The target is transcription elongation factor GreA from Nocardioidaceae.

Target sequence: MSEQTSAAVWLTQAKFDELKAELEELRGPTRSMIVKRVSDARDEGDLKENAGYHAARDELGKIDGRIQQLSEMLERAQVGETPADDGVVEPGMKVTVNLVGLDFEETFLFGAREMAGDDIKVYSPQSPLGQAIDGAKRGDTVTYTLPNGKEQQAEIVDAVPYSG

Starting binder sequence: SRREAIREVFYAQSYVGEDNVSKETLRELIKTLRGLLKEYKDDEFLREVIEALIRYFEERLNQ

Predicted starting complex, target first:
């Protein structure tokens, strides 16, 4: 069955644990503290002129938005095993490609956008380049279509498990 | 440099096909691409790719 309205999110165990810890901190201690600040500000006087009340309400709204985002993402997370070090491109690999004819080599994490946040760029399996390289082997040359409709070749220079 | 421009263009292309791209991210991508377009408008390859990407992201921003 196709999941047309939401997609699974591949994450390493380390990133899953990191995001889960953020979620627990936000919906527990952090939220409780802010709810108390809202409540205390409400009890102290005129809410229309209480800058502390409005600031606390705004912060609560931002935190609730982040909580919802994290909750939905972690419910759909697929925590994958580290890929085999066999030179076959799959999610979880650090992949280096050469864009043939462009004198350009790029190294990226092949995986979910949520894995971004370090010094490495992320290309998802759903991107045009990602679709072309998924399942290819080190040394292969693949072809994909650029936004202008022309073909571009990419040579897979390296593919190793990502450990970051 | 032209190499760095290529890196930015192909990274922007990585957002094609992604379902959950925020409007803020779309605006940032378009801003970066417009800057590159000014700088590389006489580079036929980069111009054509950048223009196609801007059209794609602007359509998504307005949906």
């Amino acid at each position: 069955m196709s999941e047309q309205t939401s997609a699974a999110v591949w994450l390493t165990q380390a990133k899953f644990d990191e995001l889960k810890a953020e979620l627990e901190e936000l919906r527990g201690p952090t939220r409780s503290m802010i709810v108390k600040r809202v409540s205390d500000a409400r009890d102290e006087g005129d809410l229309k002129e209480n800058a502390g009340y409005h600031a606390a309400r705004d912060e609560l709204g931002k935190i609730d938005g982040r909580i919802q985002q994290l909750s939905e993402m972690l419910e759909r997370a697929q925590v994958g095993e580290t890929p085999a070090d066999d030179g076959v491109v799959e999610p979880g690999m650090k992949v280096t490609v050469n864009l043939v004819g462009l004198d350009f080599e790029e190294t990226f994490l092949f995986g979910a956008r949520e894995m971004a946040g370090d010094d490495i760029k992320v290309y998802s399996p759903q991107s045009p380049l990602g679709q072309a390289i998924d399942g290819a082997k080190r040394g292969d040359t693949v072809t994909y279509t650029l936004p202008n409709g022309k073909e571009q070749q990419a040579e897979i220079v390296d593919a190793v498990p990502y450990s970051g | 440099s032209r190499r760095e421009a290529i890196r930015e263009v192909f990274y922007a292309q990585s957002y094609v096909g992604e379902d959950n791209v925020s409007k803020e991210t779309l605006r940032e991508l378009i801003k970066t691409l417009r800057g590159l377009l000014k700088e590389y408008k006489d580079d036929e390859f980069l111009r054509e790719v950048i223009e196609a990407l801007i059209r794609y992201f602007e359509e998504r921003l307005n949906q």

Nothing here is measured in a lab: the structures are predicted, and each outcome reflects how a model rates the interface.

## Variant 1

The binder receives Glu8→Asp in helix 1 and Gly17→Asn in the following loop. Glu8 has no lasting target contact, and Gly17 only grazes target Gln126. The pair is expected to help and becomes the template, the design on which further mutations are made. Asn17 rests against target Gln126 and hydrogen-bonds to its backbone, while Asp8 stays free, so the new amide is the likelier contributor.

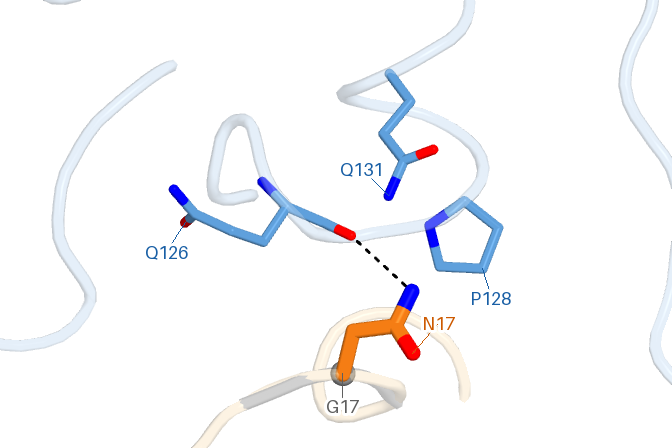
Gly17→Asn near target Gln126, Pro128 and Gln131, with the old residue gray, the new orange and the target blue. Each close-up shows one of several predicted models, with close polar atoms joined by dashes; the description keeps to bonds found in a majority of the models.

## Variant 2

Phe10→Tyr, Ser14→Ile, Glu18→Gln and Phe45→Asn come together. Binder Phe10 and Phe45 cover target leucines, Ser14 hydrogen-bonds to target Arg113, and Glu18 to target Ser124. The variant scores far below the template, which stays. The model cannot place this binder reliably, so any explanation is tentative, but disturbing nonpolar packing and hydrogen bonds at once may be too much.

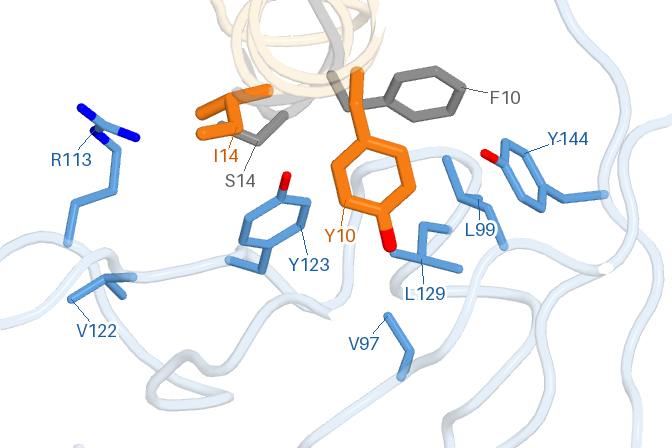
Phe10→Tyr and Ser14→Ile near target Leu99, Arg113 and Tyr123.

## Variant 3

Asp19→Leu and Asn20→His alter loop residues with no steady partner on the target. The prediction hardly moves, and neither is kept. The new side chains find no partner either.

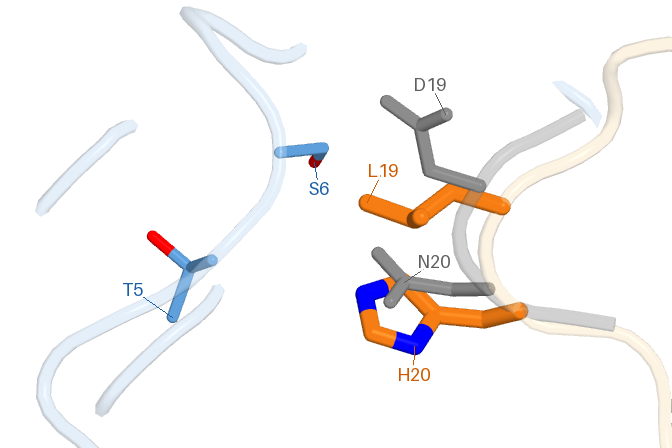
Asp19→Leu and Asn20→His with target Thr5 and Ser6.

## Variant 4

This variant combines Tyr11→Met, Asn17→Tyr, Asp19→Glu and Leu33→Ala. Of the old residues, only Tyr11 and Asn17 reach across, the first to target Arg113, Lys121 and Tyr123, the second to target Gln126. The set is expected to hurt and is dropped. Met11 makes only glancing contact, Tyr17 lies on target Pro128, and hydrogen bonds from positions 11, 17 and 18 disappear. Those losses may matter, though trimming Leu33 could also loosen the binder's fold.

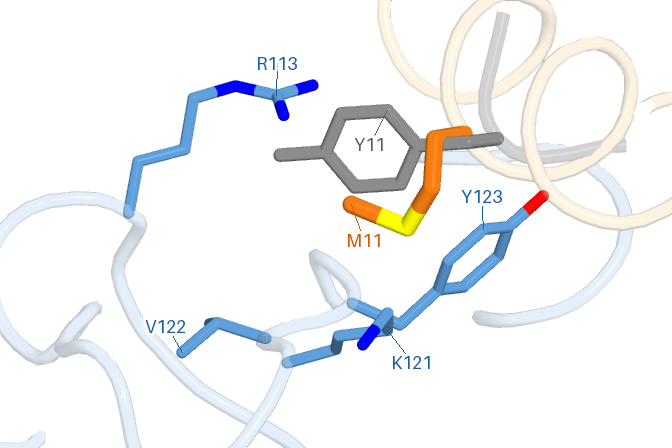
Tyr11→Met near target Arg113, Lys121, Val122 and Tyr123.

## Variant 5

The mutations are Gln13→Met, Tyr15→Gln, Asp19→Ser and Phe45→Thr. Gln13 leans on target Pro147, Tyr15 on target Arg113, and Phe45 on target Leu102 and Leu146, while Asp19 is free. By the model, the result is less likely to bind, so the template stands. Met13 moves to target Tyr144, Gln15 hydrogen-bonds to target Arg113, and Thr45 misses target Leu146. The new contacts may not repay the loss of two broad aromatic surfaces.

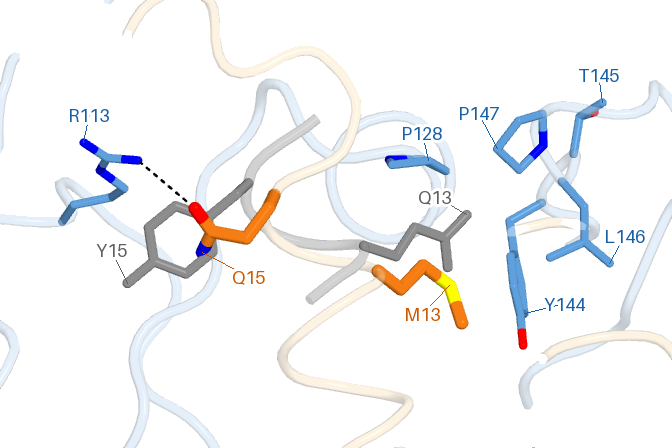
Gln13→Met and Tyr15→Gln near target Arg113, Tyr144 and Pro147.

## Variant 6

Arg3→Asn, Ile6→Leu and Phe10→Tyr change the face of helix 1 that covers target Leu99, Leu102 and Phe104, while Glu48→Gln changes the salt-bridge partner of target Lys150. The combination scores below the template and is set aside. Tyr10 keeps the old ring's packing partners, but Leu6 loses target Leu102, and Asn3 and Gln48 only skim the surface. Thinner packing and the missing charge pair are both plausible causes.

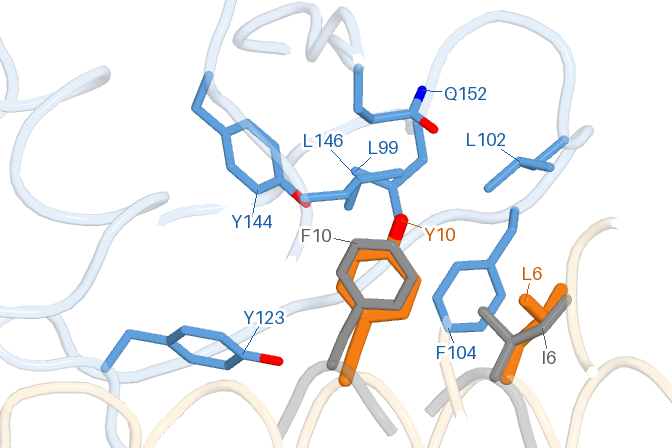
Phe10→Tyr and Ile6→Leu near target Leu99, Leu102, Phe104 and Tyr123.

## Variant 7

Arg7→Ile, Glu18→Lys, Phe45→Asn and Ala52→Val span the interface. Arg7 touches target Phe104 and Lys121, Glu18 target Ser124, Phe45 two target leucines, and Ala52 target Pro147. Together they are expected to hurt, and none is retained. The binder shifts on the target, Asn45 trades nonpolar packing for a bond to the backbone of target Gly101, and Lys18 sits near target Arg113. Repulsion between those two positive charges probably contributes.

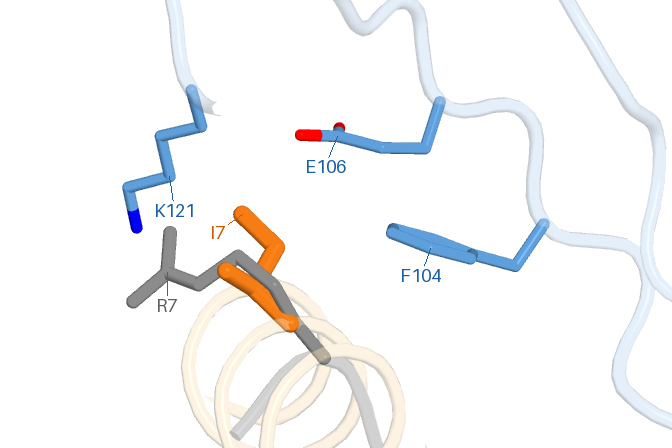
Arg7→Ile near target Phe104, Glu106 and Lys121.

## Variant 8

Asn17→Ile replaces the amide bonded to target Gln126, and Leu53→His replaces a helix 3 residue lying on target Pro147. The model finds this variant far less likely to bind, and it is discarded. Both new residues still touch the target, but isoleucine's side chain cannot hydrogen-bond, and binder Glu18 also loses its bond to target Ser124. A less secure loop, or polar histidine against the proline ring, could explain the drop.

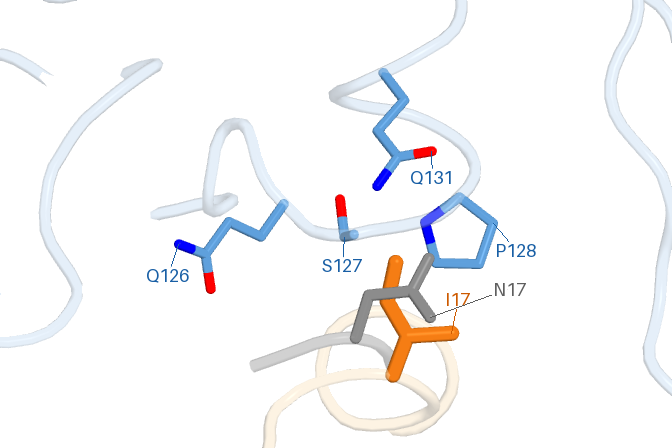
Asn17→Ile near target Gln126, Ser127 and Pro128.

## Variant 9

Val16→Ile joins Phe45→Tyr, Ile50→Ser and Glu51→Gln. Val16 sits on target Pro128 and Phe45 on target Leu102 and Leu146; the other two lack steady contacts. This variant scores above the template and replaces it. Ile16 keeps target Pro128, and Tyr45 keeps only target Leu102. Elsewhere, binder Phe10 gains target Val97 and Phe104, and binder Arg3 bonds to the backbone of target Asp103. Helix 1 may be seated better, though no single mutation can take the credit.

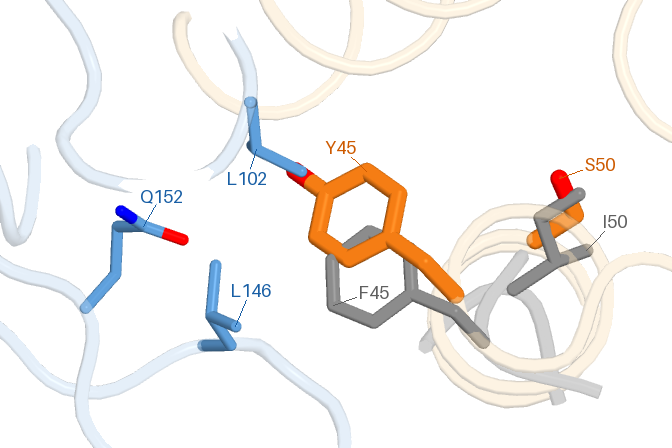
Phe45→Tyr and Ile50→Ser with target Leu102, Leu146 and Gln152.

## Variant 10

Tyr11→Met is now paired with Asn20→Gly. In this template, Tyr11 touches target Lys121, and Asn20 touches target Gln69. The pair is expected to help, and both are carried forward. Met11 reaches target Tyr123 as well as Lys121, while Gly20 makes no contact. Flexible methionine may fit better, or glycine may relax the loop. Met11 makes little contact in variant 4, so its fit seems to depend on the surrounding sequence.

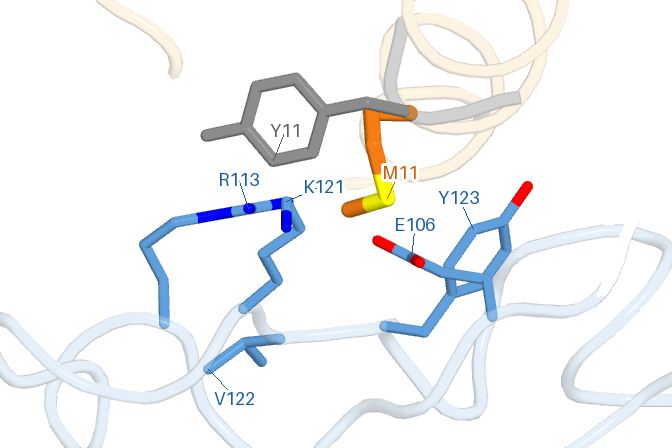
Tyr11→Met near target Glu106, Lys121 and Tyr123.

## Variant 11

Glu4→Ala changes a residue outside the interface, and Val49→Ile one that meets target Pro147. The variant scores level with the template, which is retained. Ile49 additionally reaches target Leu146 and Asn148, a reminder that more contact need not improve a prediction.

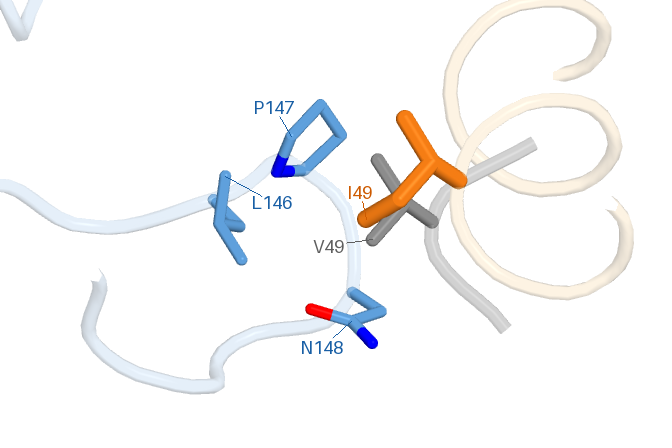
Val49→Ile near target Leu146, Pro147 and Asn148.

## Variant 12

Lys41→Gly and Arg60→Lys affect a loop and the end of helix 3, neither in steady contact with the target. They are expected to make little difference and are left out. Both replacements remain clear of the interface, which probably explains the result.

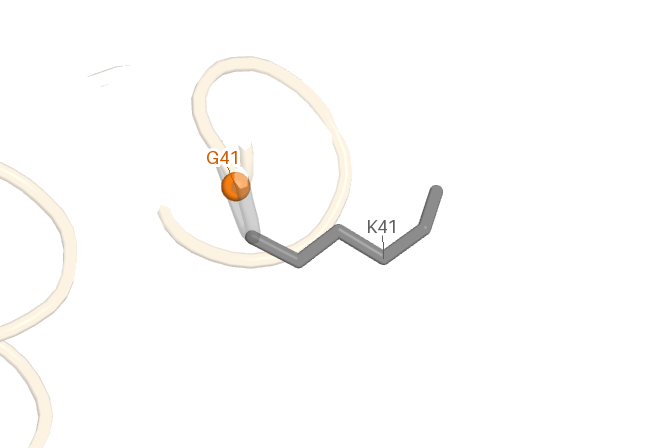
Lys41→Gly, with no target residue close enough to draw.

## Variant 13

Lys38→Arg and Glu39→Arg alter helix 2 residues that have no target partners. By the model, binding is about as likely as before, and the template is unchanged. Neither arginine reaches the target, so even a charge reversal appears tolerable here.

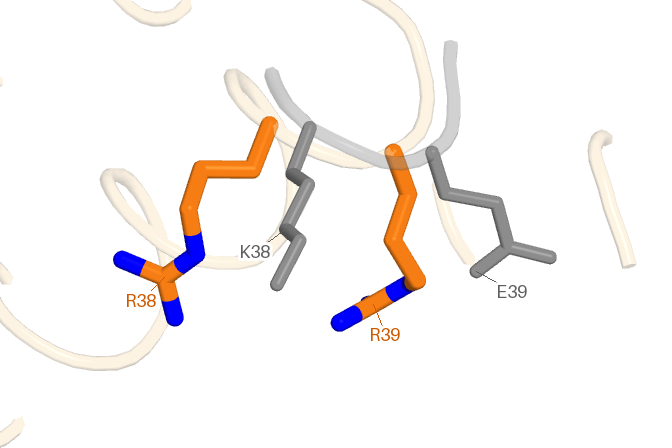
Lys38→Arg and Glu39→Arg, with no target residue nearby.

## Variant 14

Phe10→Leu accompanies Glu48→Asn. Phe10 nestles among target Val97, Leu99, Phe104, Glu106, Phe108, Tyr123 and Leu129, while Glu48 bonds to target Asn148 and Lys150. The variant scores below the template and is not adopted. Leu10 retains only target Tyr123 and Leu129, and Asn48 merely brushes the old partners. Leucine probably underfills the pocket, and the shorter, neutral asparagine cannot form a salt bridge; either could account for the decline.

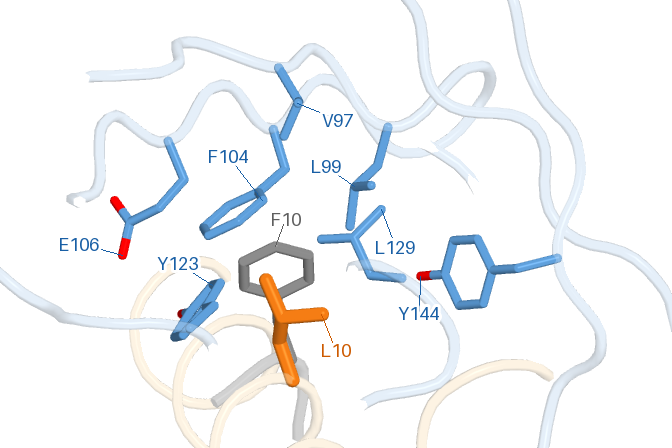
Phe10→Leu among target Val97, Leu99, Phe104, Tyr123 and Leu129.

## Variant 15

Met11→Tyr and Ser50→Ile restore two starting residues. Met11 lies against target Lys121 and Tyr123, whereas Ser50 has no target contact. The reversal is expected to hurt, so Met11 and Ser50 stay. Tyr11 forms a backbone hydrogen bond with target Tyr123 but does not pack against it, and binder Gln13 and Val49 lose target Pro147. This agrees with variant 10 in favoring methionine, although position 50 may act indirectly through the binder's fold.

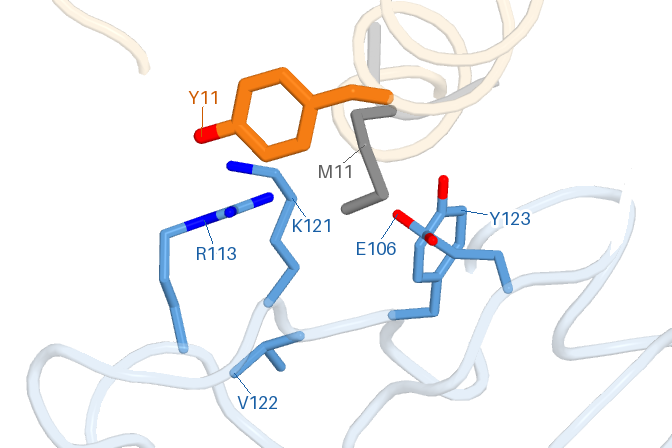
Met11→Tyr near target Arg113, Lys121 and Tyr123.

## Variant 16

Glu18→Lys and Ala52→Val are tried as a pair. Glu18 now forms a salt bridge with target Arg113, and Ala52 fits against target Pro147 and Asn148. The result scores far below the template and is rejected. Lys18 finds no partner, binder Ser14 loses a hydrogen bond to target Arg113, and Val52 shifts from target Pro147 to Leu146. Charge reversal and crowding are both plausible causes, and variant 7 cannot separate them because it also carries both mutations.

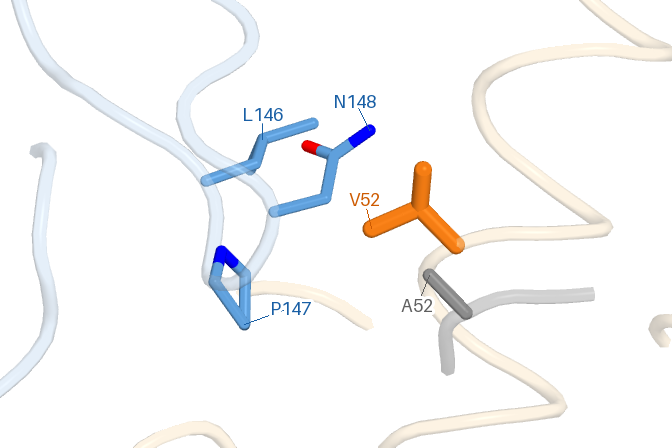
Ala52→Val near target Leu146, Pro147 and Asn148.

## Variant 17

Ile6→Met and Ile16→Thr replace residues resting on target Phe104 and Pro128, respectively. The variant scores about even with the template, so neither is kept. Met6 adds target Leu102, while Thr16 only grazes the target loop around Pro128. A small gain may offset a small loss.

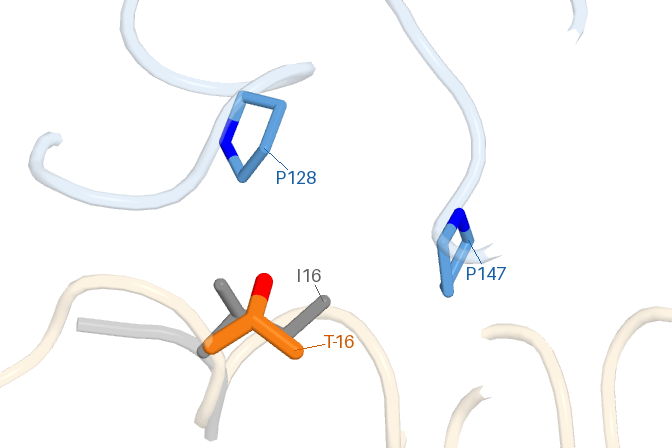
Ile16→Thr near target Pro128 and Pro147.

## What the predictions favor

The best design is variant 10: SRREAIRDVFMAQSYINEDGVSKETLRELIKTLRGLLKEYKDDEYLREVSQALIRYFEERLNQ

It scores far above the start and carries Glu8→Asp, Tyr11→Met, Val16→Ile, Gly17→Asn, Asn20→Gly, Phe45→Tyr, Ile50→Ser and Glu51→Gln.

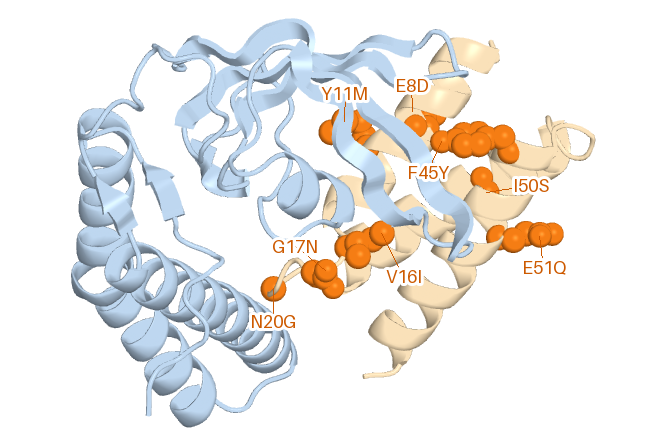
The final complex, with the target pale blue, the binder pale orange and side chains that differ from the start as orange spheres.

Because every variant combines mutations, preferences at single positions are inferences. On helix 1, the predictions favor Phe10 in the target's nonpolar pocket, with Arg3, a nonpolar residue at 6 and Arg7 covering target Phe104. Arg7 also pairs with target Glu106, and flexible Met11 suits target Lys121 and Tyr123 in this setting.

Around target Arg113, they favor small, hydrogen-bonding Ser14, aromatic Tyr15 and acidic Glu18 on the binder, with the amide of Asn17 holding the backbone of target Gln126. On helix 3, they favor an aromatic ring at 45 against target Leu102, an acid at 48 for target Lys150, and small Ala52 with nonpolar residues at 49 and 53 around target Pro147.

Binder positions 4, 38, 39, 41 and 60 appear tolerant. The choices to avoid, each seen only in lower-scoring combinations, include leucine or tyrosine at 10, isoleucine at 14, loss of the amide at 17, lysine at 18, small polar residues at 45, neutral amides at 48, valine at 52 and histidine at 53.